User: What is the target, and what is its binding site like? Here are the sequences.

Target: MAEQLNGTTLELEVALSRVGGDAELLKEIASLFLEEYPKVLMDLRDALTREDGRLLERTAHGLKGSVSNFGARAAVEAAFRLENMGRARQFNEVDRALNTLEHALAALRPELESL

Starting minibinder, 78 residues: MKKDKKKDEEGQEIIAKLFRMLIELMRTTKDPEIIEFVFIFIRQVLDDADDDDLDFIRFFYLLLYKKFKRRIKKEKKK

The predicted pose of the binder on its target:
Amino acid sequence: MAEQLNGTTLELEVALSRVGGDAELLKEIASLFLEEYPKVLMDLRDALTREDGRLLERTAHGLKGSVSNFGARAAVEAAFRLENMGRARQFNEVDRALNTLEHALAALRPELESL
Amino acid sequence: MKKDKKKDEEGQEIIAKLFRMLIELMRTTKDPEIIEFVFIFIRQVLDDADDDDLDFIRFFYLLLYKKFKRRIKKEKKK
Repeated sequence: MAEQLNGTTLELEVALSRVGGDAELLKEIASLFLEEYPKVLMDLRDALTREDGRLLERTAHGLKGSVSNFGARAAVEAAFRLENMGRARQFNEVDRALNTLEHALAALRPELESL
Repeated sequence: MKKDKKKDEEGQEIIAKLFRMLIELMRTTKDPEIIEFVFIFIRQVLDDADDDDLDFIRFFYLLLYKKFKRRIKKEKKK
């Protein structure tokens, strides 16, 4: 099933373009991302607990770049919101944005695993 | 300072080839000094590129480097 709804999950053409059409490299990158992104989520939650706006902003910015290359629009939007919240030092909605991000990444996982 | 589509595409192709070579080296060689030399080279290429569009690639570089250092720690205990 290649059909996607509103670009909320993996967009294969976008992801392949980021690696010059090299599907084997994309598979390796996706595997590493799946291994490491839970640690990134832990860093984001730690930033919330500490109310560390700079850590929240920088960590969210990096994750936004990572998921944008997979075309994962919902994850990109959630990471972008977290980035802005960190910049503004506003933590009221961070937990909700993190839950949205986790959900989007969980939806992305089986798509990346099927590469 | 001139940035155009051709320069960005050439840089992306070079970086993709370097990462493919690095991943293959991590699979096939046991010599950590060779692997670390390639990491240093890729870091210099990424630092020279001073371009926010490469944030995904820099993020991937950091993840790979962490994985490599963990592997070296395990091998040193043998």

Advisor: The target is an HPt domain-containing protein from Acidobacteriota, possibly just one domain of it. The site is mostly helical. It combines hydrophobic residues, including V19, L25, I29, L32, F33, V40 and F70, with acidic ones, including D22, E28, E35, E36 and D43. All structures here are predicted, and each verdict on binding is computed from the modelled interface rather than measured.

User: What happens with D to E at position 55 and L to T at position 64 of the binder?

Advisor: Both sit in helix 3 and have no dependable contacts, since the starting design cannot be placed reliably on the target. The mutant is predicted to be deleterious. Its placement is also uncertain. Threonine suits helices less well than leucine, which may contribute, but the two effects cannot be separated.

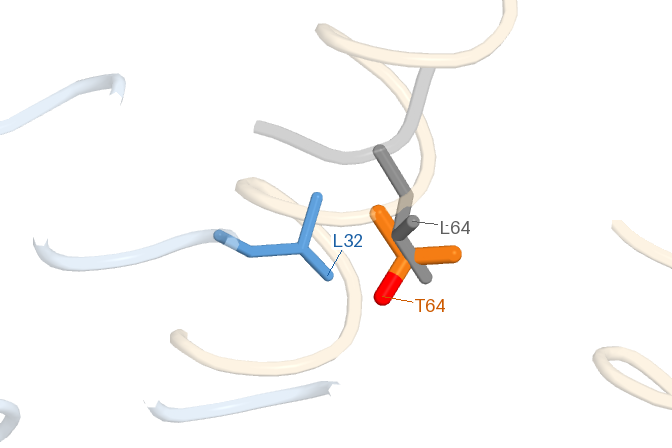
L to T at position 64, with the old side chain gray, the new one orange and target L32 blue. These views use one predicted model apiece and draw its polar contacts as dashes; the discussion ignores those that don't recur across predictions.

User: And F to M at position 19 with R to L at position 27?

Advisor: Neither helix 1 residue has a clear partner in the starting design. Predicted binding is weaker. The mutant gives up an aromatic ring and a positive charge, but without a settled binding mode, contacts cannot explain the result.

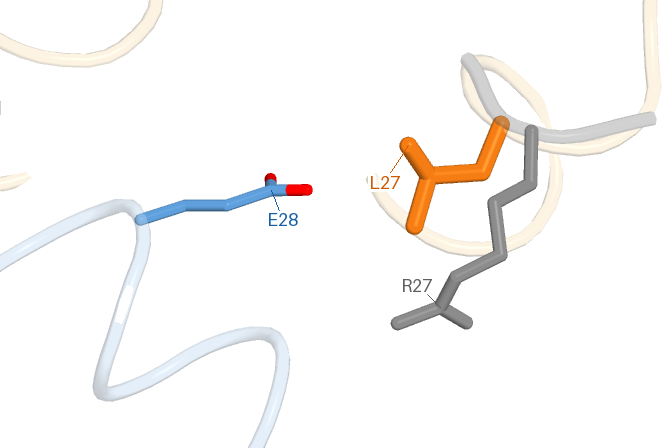
R to L at position 27 near target E28, with the old binder laid onto the new pose.

User: What about F to G at position 56 with K to Q at position 78?

Advisor: Binder F56 is in helix 3 and K78 ends the chain, both without assignable contacts. The pair is predicted to be neutral, so the starting design stays. Placement remains uncertain, which leaves little to learn about either position in a formed interface.

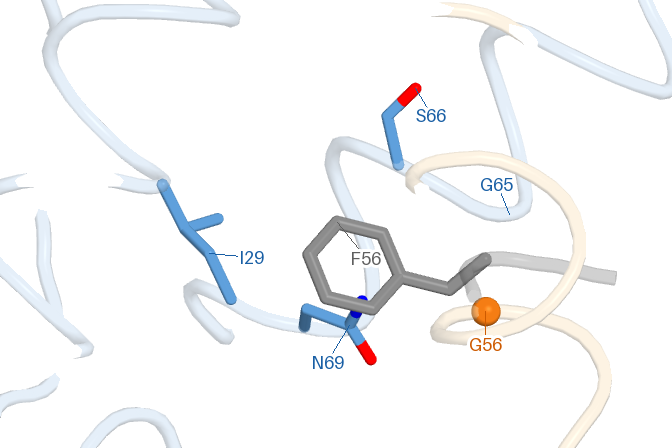
F to G at position 56, with target I29, G65, S66 and N69.

User: How does F to I at position 59 fare?

Advisor: This helix 3 phenylalanine has no established partner. The substitution is predicted to be harmless but brings no gain, and is not kept. Swapping the ring for a branched hydrophobic side chain leaves the binding mode unresolved.

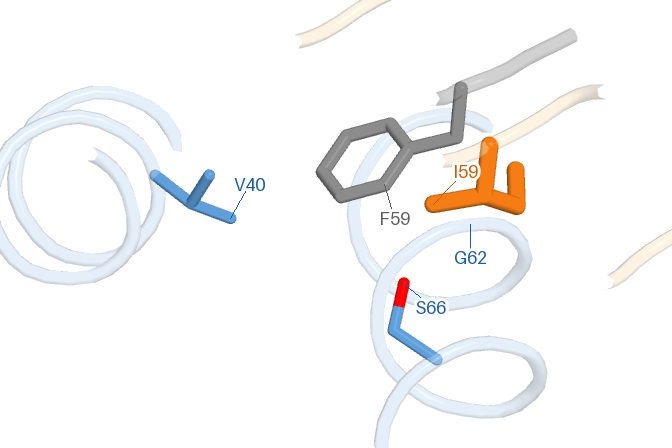
F to I at position 59, with target V40, G62 and S66.

User: What of R to L at position 27 with F to L at position 60?

Advisor: These lie in helices 1 and 3, again with no trustworthy contacts. Together they are predicted to be harmful. Both mutants with leucine at binder position 27 do worse, but each carries another substitution and neither docks convincingly, so the cause is open.

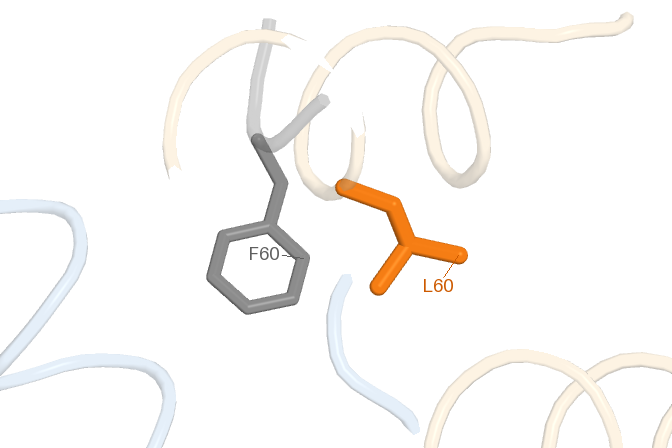
F to L at position 60, with the old binder laid onto the new pose and no target residue close enough to draw.

User: And D to S at position 55 with R to L at position 70?

Advisor: Both remove charges from helix 3, at positions whose partners are unclear. This mutant is predicted to destabilize the complex. It has no reliable placement to suggest why.

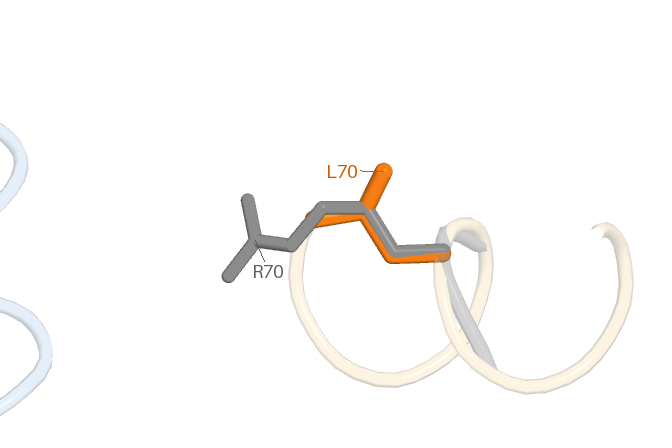
R to L at position 70, with the old binder overlaid on the new pose and no target residue within drawing range.

User: What does A to L at position 16 do?

Advisor: Binder A16 is a small helix 1 residue with no defined contact. The substitution is predicted to be beneficial, making this the best design so far. The binder now takes a definite pose, with L16 resting against target V19 and L25. Leucine probably reaches a hydrophobic patch that alanine is too short to cover, helping to anchor the helix.

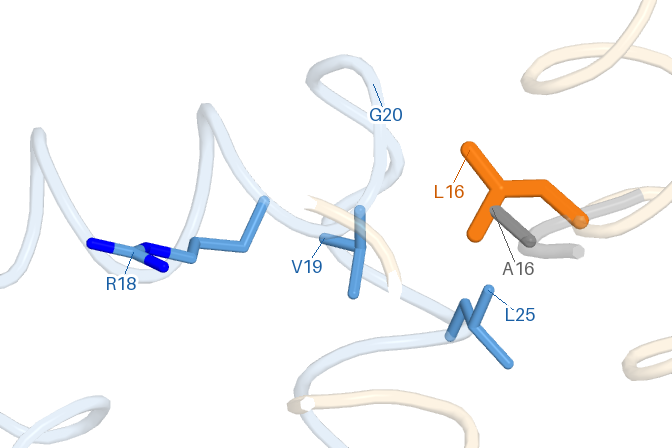
A to L at position 16, with target R18, V19, G20 and L25.

User: On that design, what about R to N at position 20 with I to V at position 57?

Advisor: Binder R20, in helix 1, forms a salt bridge with target D22, while I57, in helix 3, only grazes target I29. Predicted binding is much weaker, and the pose becomes uncertain. Losing the salt bridge is a plausible cause, since asparagine is short and uncharged, although the valine may contribute.

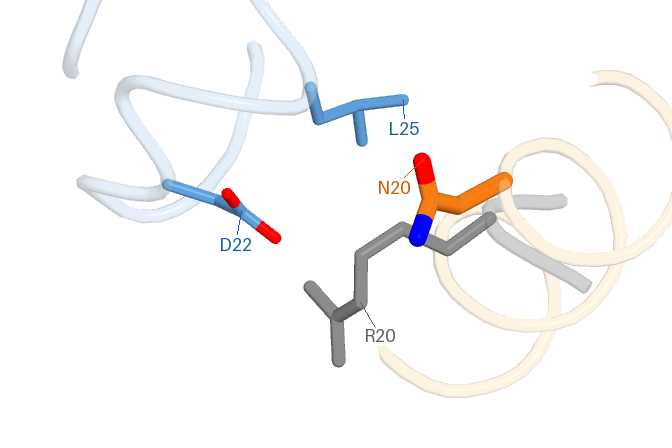
R to N at position 20, with target D22 and L25.

User: And R to F at position 27 with L to Q at position 63?

Advisor: Binder R27 pairs with target E28, and binder L63, in helix 3, lies against target L32 and E36. The mutant is predicted to be deleterious. It no longer docks reliably. One substitution removes a charge pair and the other makes a packing residue polar, so either could be responsible.

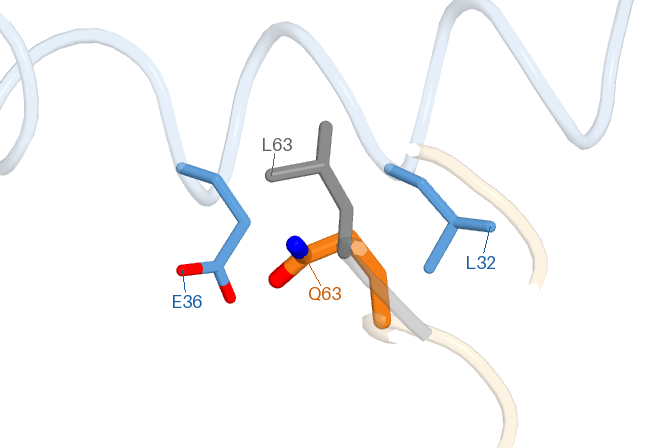
L to Q at position 63, with target L32 and E36.

User: What happens with Q to Y at position 12 and K to R at position 66?

Advisor: Neither Q12 in helix 1 nor K66 in helix 3 touches the target consistently. The pair is predicted to stabilize the complex, and joins L16 in the best design so far. Binder Y12 hydrogen bonds to the backbone of target R18, and R66 forms a salt bridge with target D43. Elsewhere, binder F59 gains contact with target V40, and binder R70 pairs with target E35. The new side chains may reach partners that the old ones miss, though neither can be credited alone.

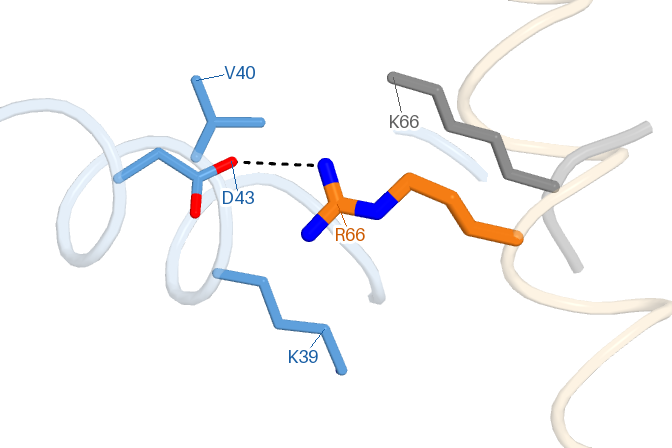
K to R at position 66, with target K39, V40 and D43.

User: How about F to K at position 59 with K to Y at position 67?

Advisor: In helix 3, F59 nestles among target V40, G62, L63 and S66, while K67 forms a salt bridge with target E35. This mutant is predicted to be harmful. K59 touches just target G65, and Y67 lies against target L32 and E35 without the charge pairing. Binder F60 trades target L32 and F33 for N69, and binder L63 loses target L32. Poorer hydrophobic packing and the missing salt bridge may both matter.

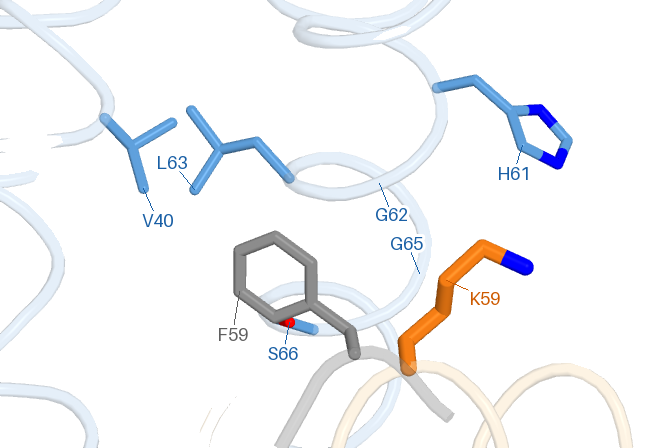
F to K at position 59, with target V40, H61, G62, L63, G65 and S66.

User: What does F to Y at position 19 do?

Advisor: Binder F19 rests on target I29. With tyrosine, predicted binding is weaker. Y19 keeps no consistent contact, and binder F60 loses target F33 and F70, although binder K67 gains target L32. The added hydroxyl probably fits poorly against this nonpolar surface and disturbs nearby packing.

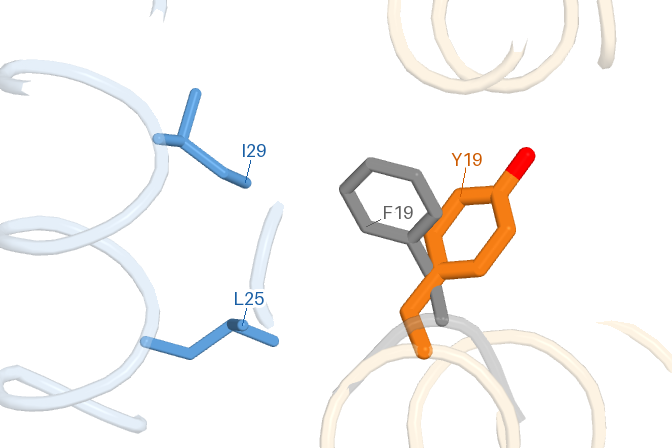
F to Y at position 19, with target L25 and I29.

User: And K to E at position 67?

Advisor: Binder K67 lies along target E35 and pairs with its charge. The substitution is predicted to be strongly deleterious, leaving no dependable pose. It probably replaces attraction with repulsion beside target E35 and E36. As a lone substitution, it gives more direct evidence that charge matters here.

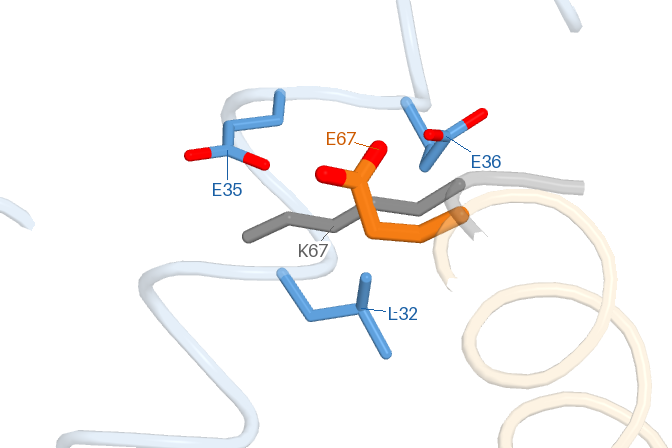
K to E at position 67, with target L32, E35 and E36.

User: What about R to W at position 27 with F to L at position 56?

Advisor: Binder R27 bridges to target E28, and F56 contacts target V19, I29 and N69. The mutant is predicted to destabilize the complex greatly. Its binding mode is unresolved. Tryptophan cannot replace the salt bridge, and every mutant lacking R27 does worse, but none isolates that position, so the leucine could share the blame.

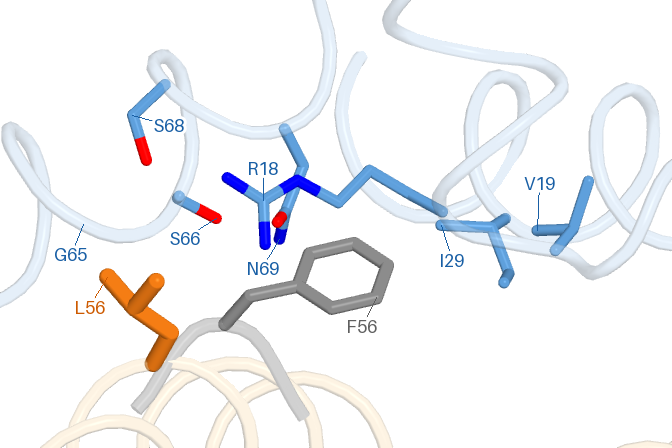
F to L at position 56, with target residues including V19, I29 and N69.

User: How does D to Q at position 55 fare?

Advisor: Binder D55 hydrogen bonds to target H61. The substitution is predicted to be harmful. Q55 finds no lasting partner, suggesting that the short, charged aspartate suits this histidine better than a longer, neutral amide.

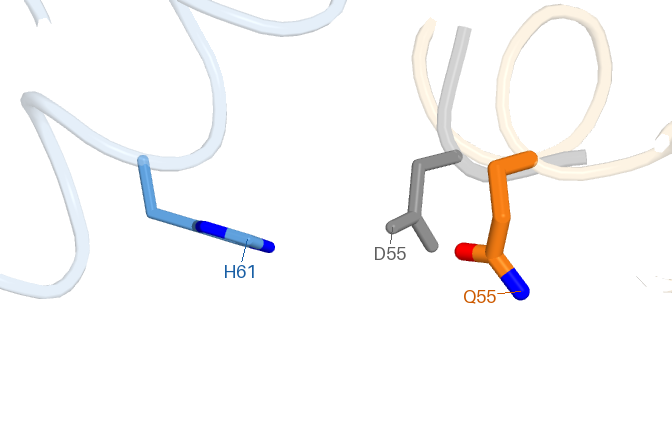
D to Q at position 55, with target H61.

User: And D to K at position 50 with F to G at position 56?

Advisor: Binder D50 sits in a loop without consistent target contact, while F56 lies against target V19, I29 and N69. Predicted binding is much stronger, and both substitutions are kept. K50 also lacks a regular partner, and G56 only brushes target G65, S66 and N69. Binder F60 gains target N69 and loses L32.

These contacts do not readily explain so large a gain. Removing the ring may let helix 3 settle better, and lysine may improve the charge match with an acidic target, but neither effect is isolated. The same glycine appears in a neutral mutant of the starting design, so any benefit from it seems to depend on the rest of the binder.

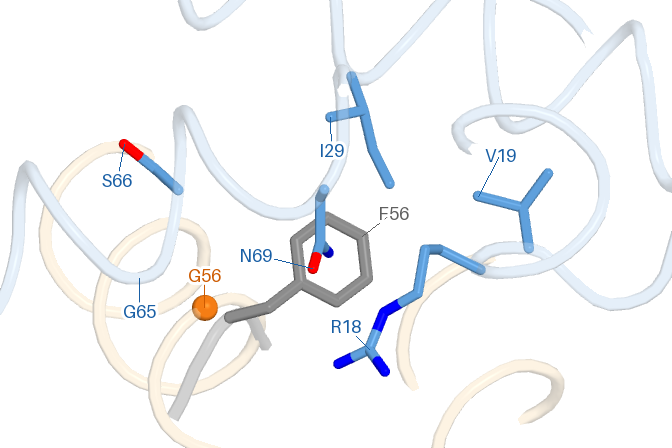
F to G at position 56, with target R18, V19, I29, G65, S66 and N69.

User: Which design is best overall?

Advisor: It is this one: MKKDKKKDEEGYEIILKLFRMLIELMRTTKDPEIIEFVFIFIRQVLDDAKDDDLDGIRFFYLLLYRKFKRRIKKEKKK

It carries Q to Y at position 12, A to L at position 16, D to K at position 50, F to G at position 56 and K to R at position 66. Its predicted binding is much stronger than the starting design's, and its interface is modelled with confidence.

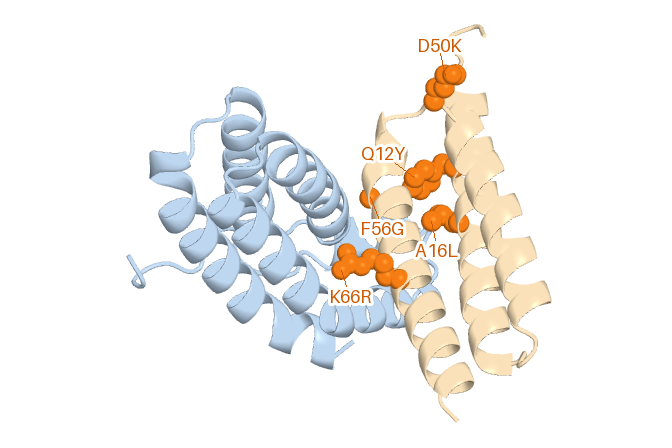
The whole final complex, with the target pale blue, the binder pale orange and side chains that differ from the start as orange spheres.

User: What does this target want from a binder?

Advisor: The predictions favor hydrophobic packing from two helices. In helix 1, L16 covers target V19 and L25, and F19 meets target I29. In helix 3, F59 sits against target V40, G62, L63 and S66, and F60 against target I29, F33, S66, N69 and F70. Binder L63 and L64 cover target L32.

Around this core, they favor positive side chains facing the target's acids: binder R20, R27, R66, K67 and R70 pair with target D22, E28, D43, E35 and E36, respectively. Hydrogen bonds link binder Y12 and the backbone of D53 to target R18, and binder D55 to target H61. Once this interface is present, glycine at binder position 56 together with lysine at 50 is favored.

The clearest things to avoid in the binder are a negative charge at 67, tyrosine at 19 and glutamine at 55. With less certainty, because the substitutions come in pairs, the predictions also disfavor removing the arginines at 20 and 27 or placing polar side chains at 59 and 63.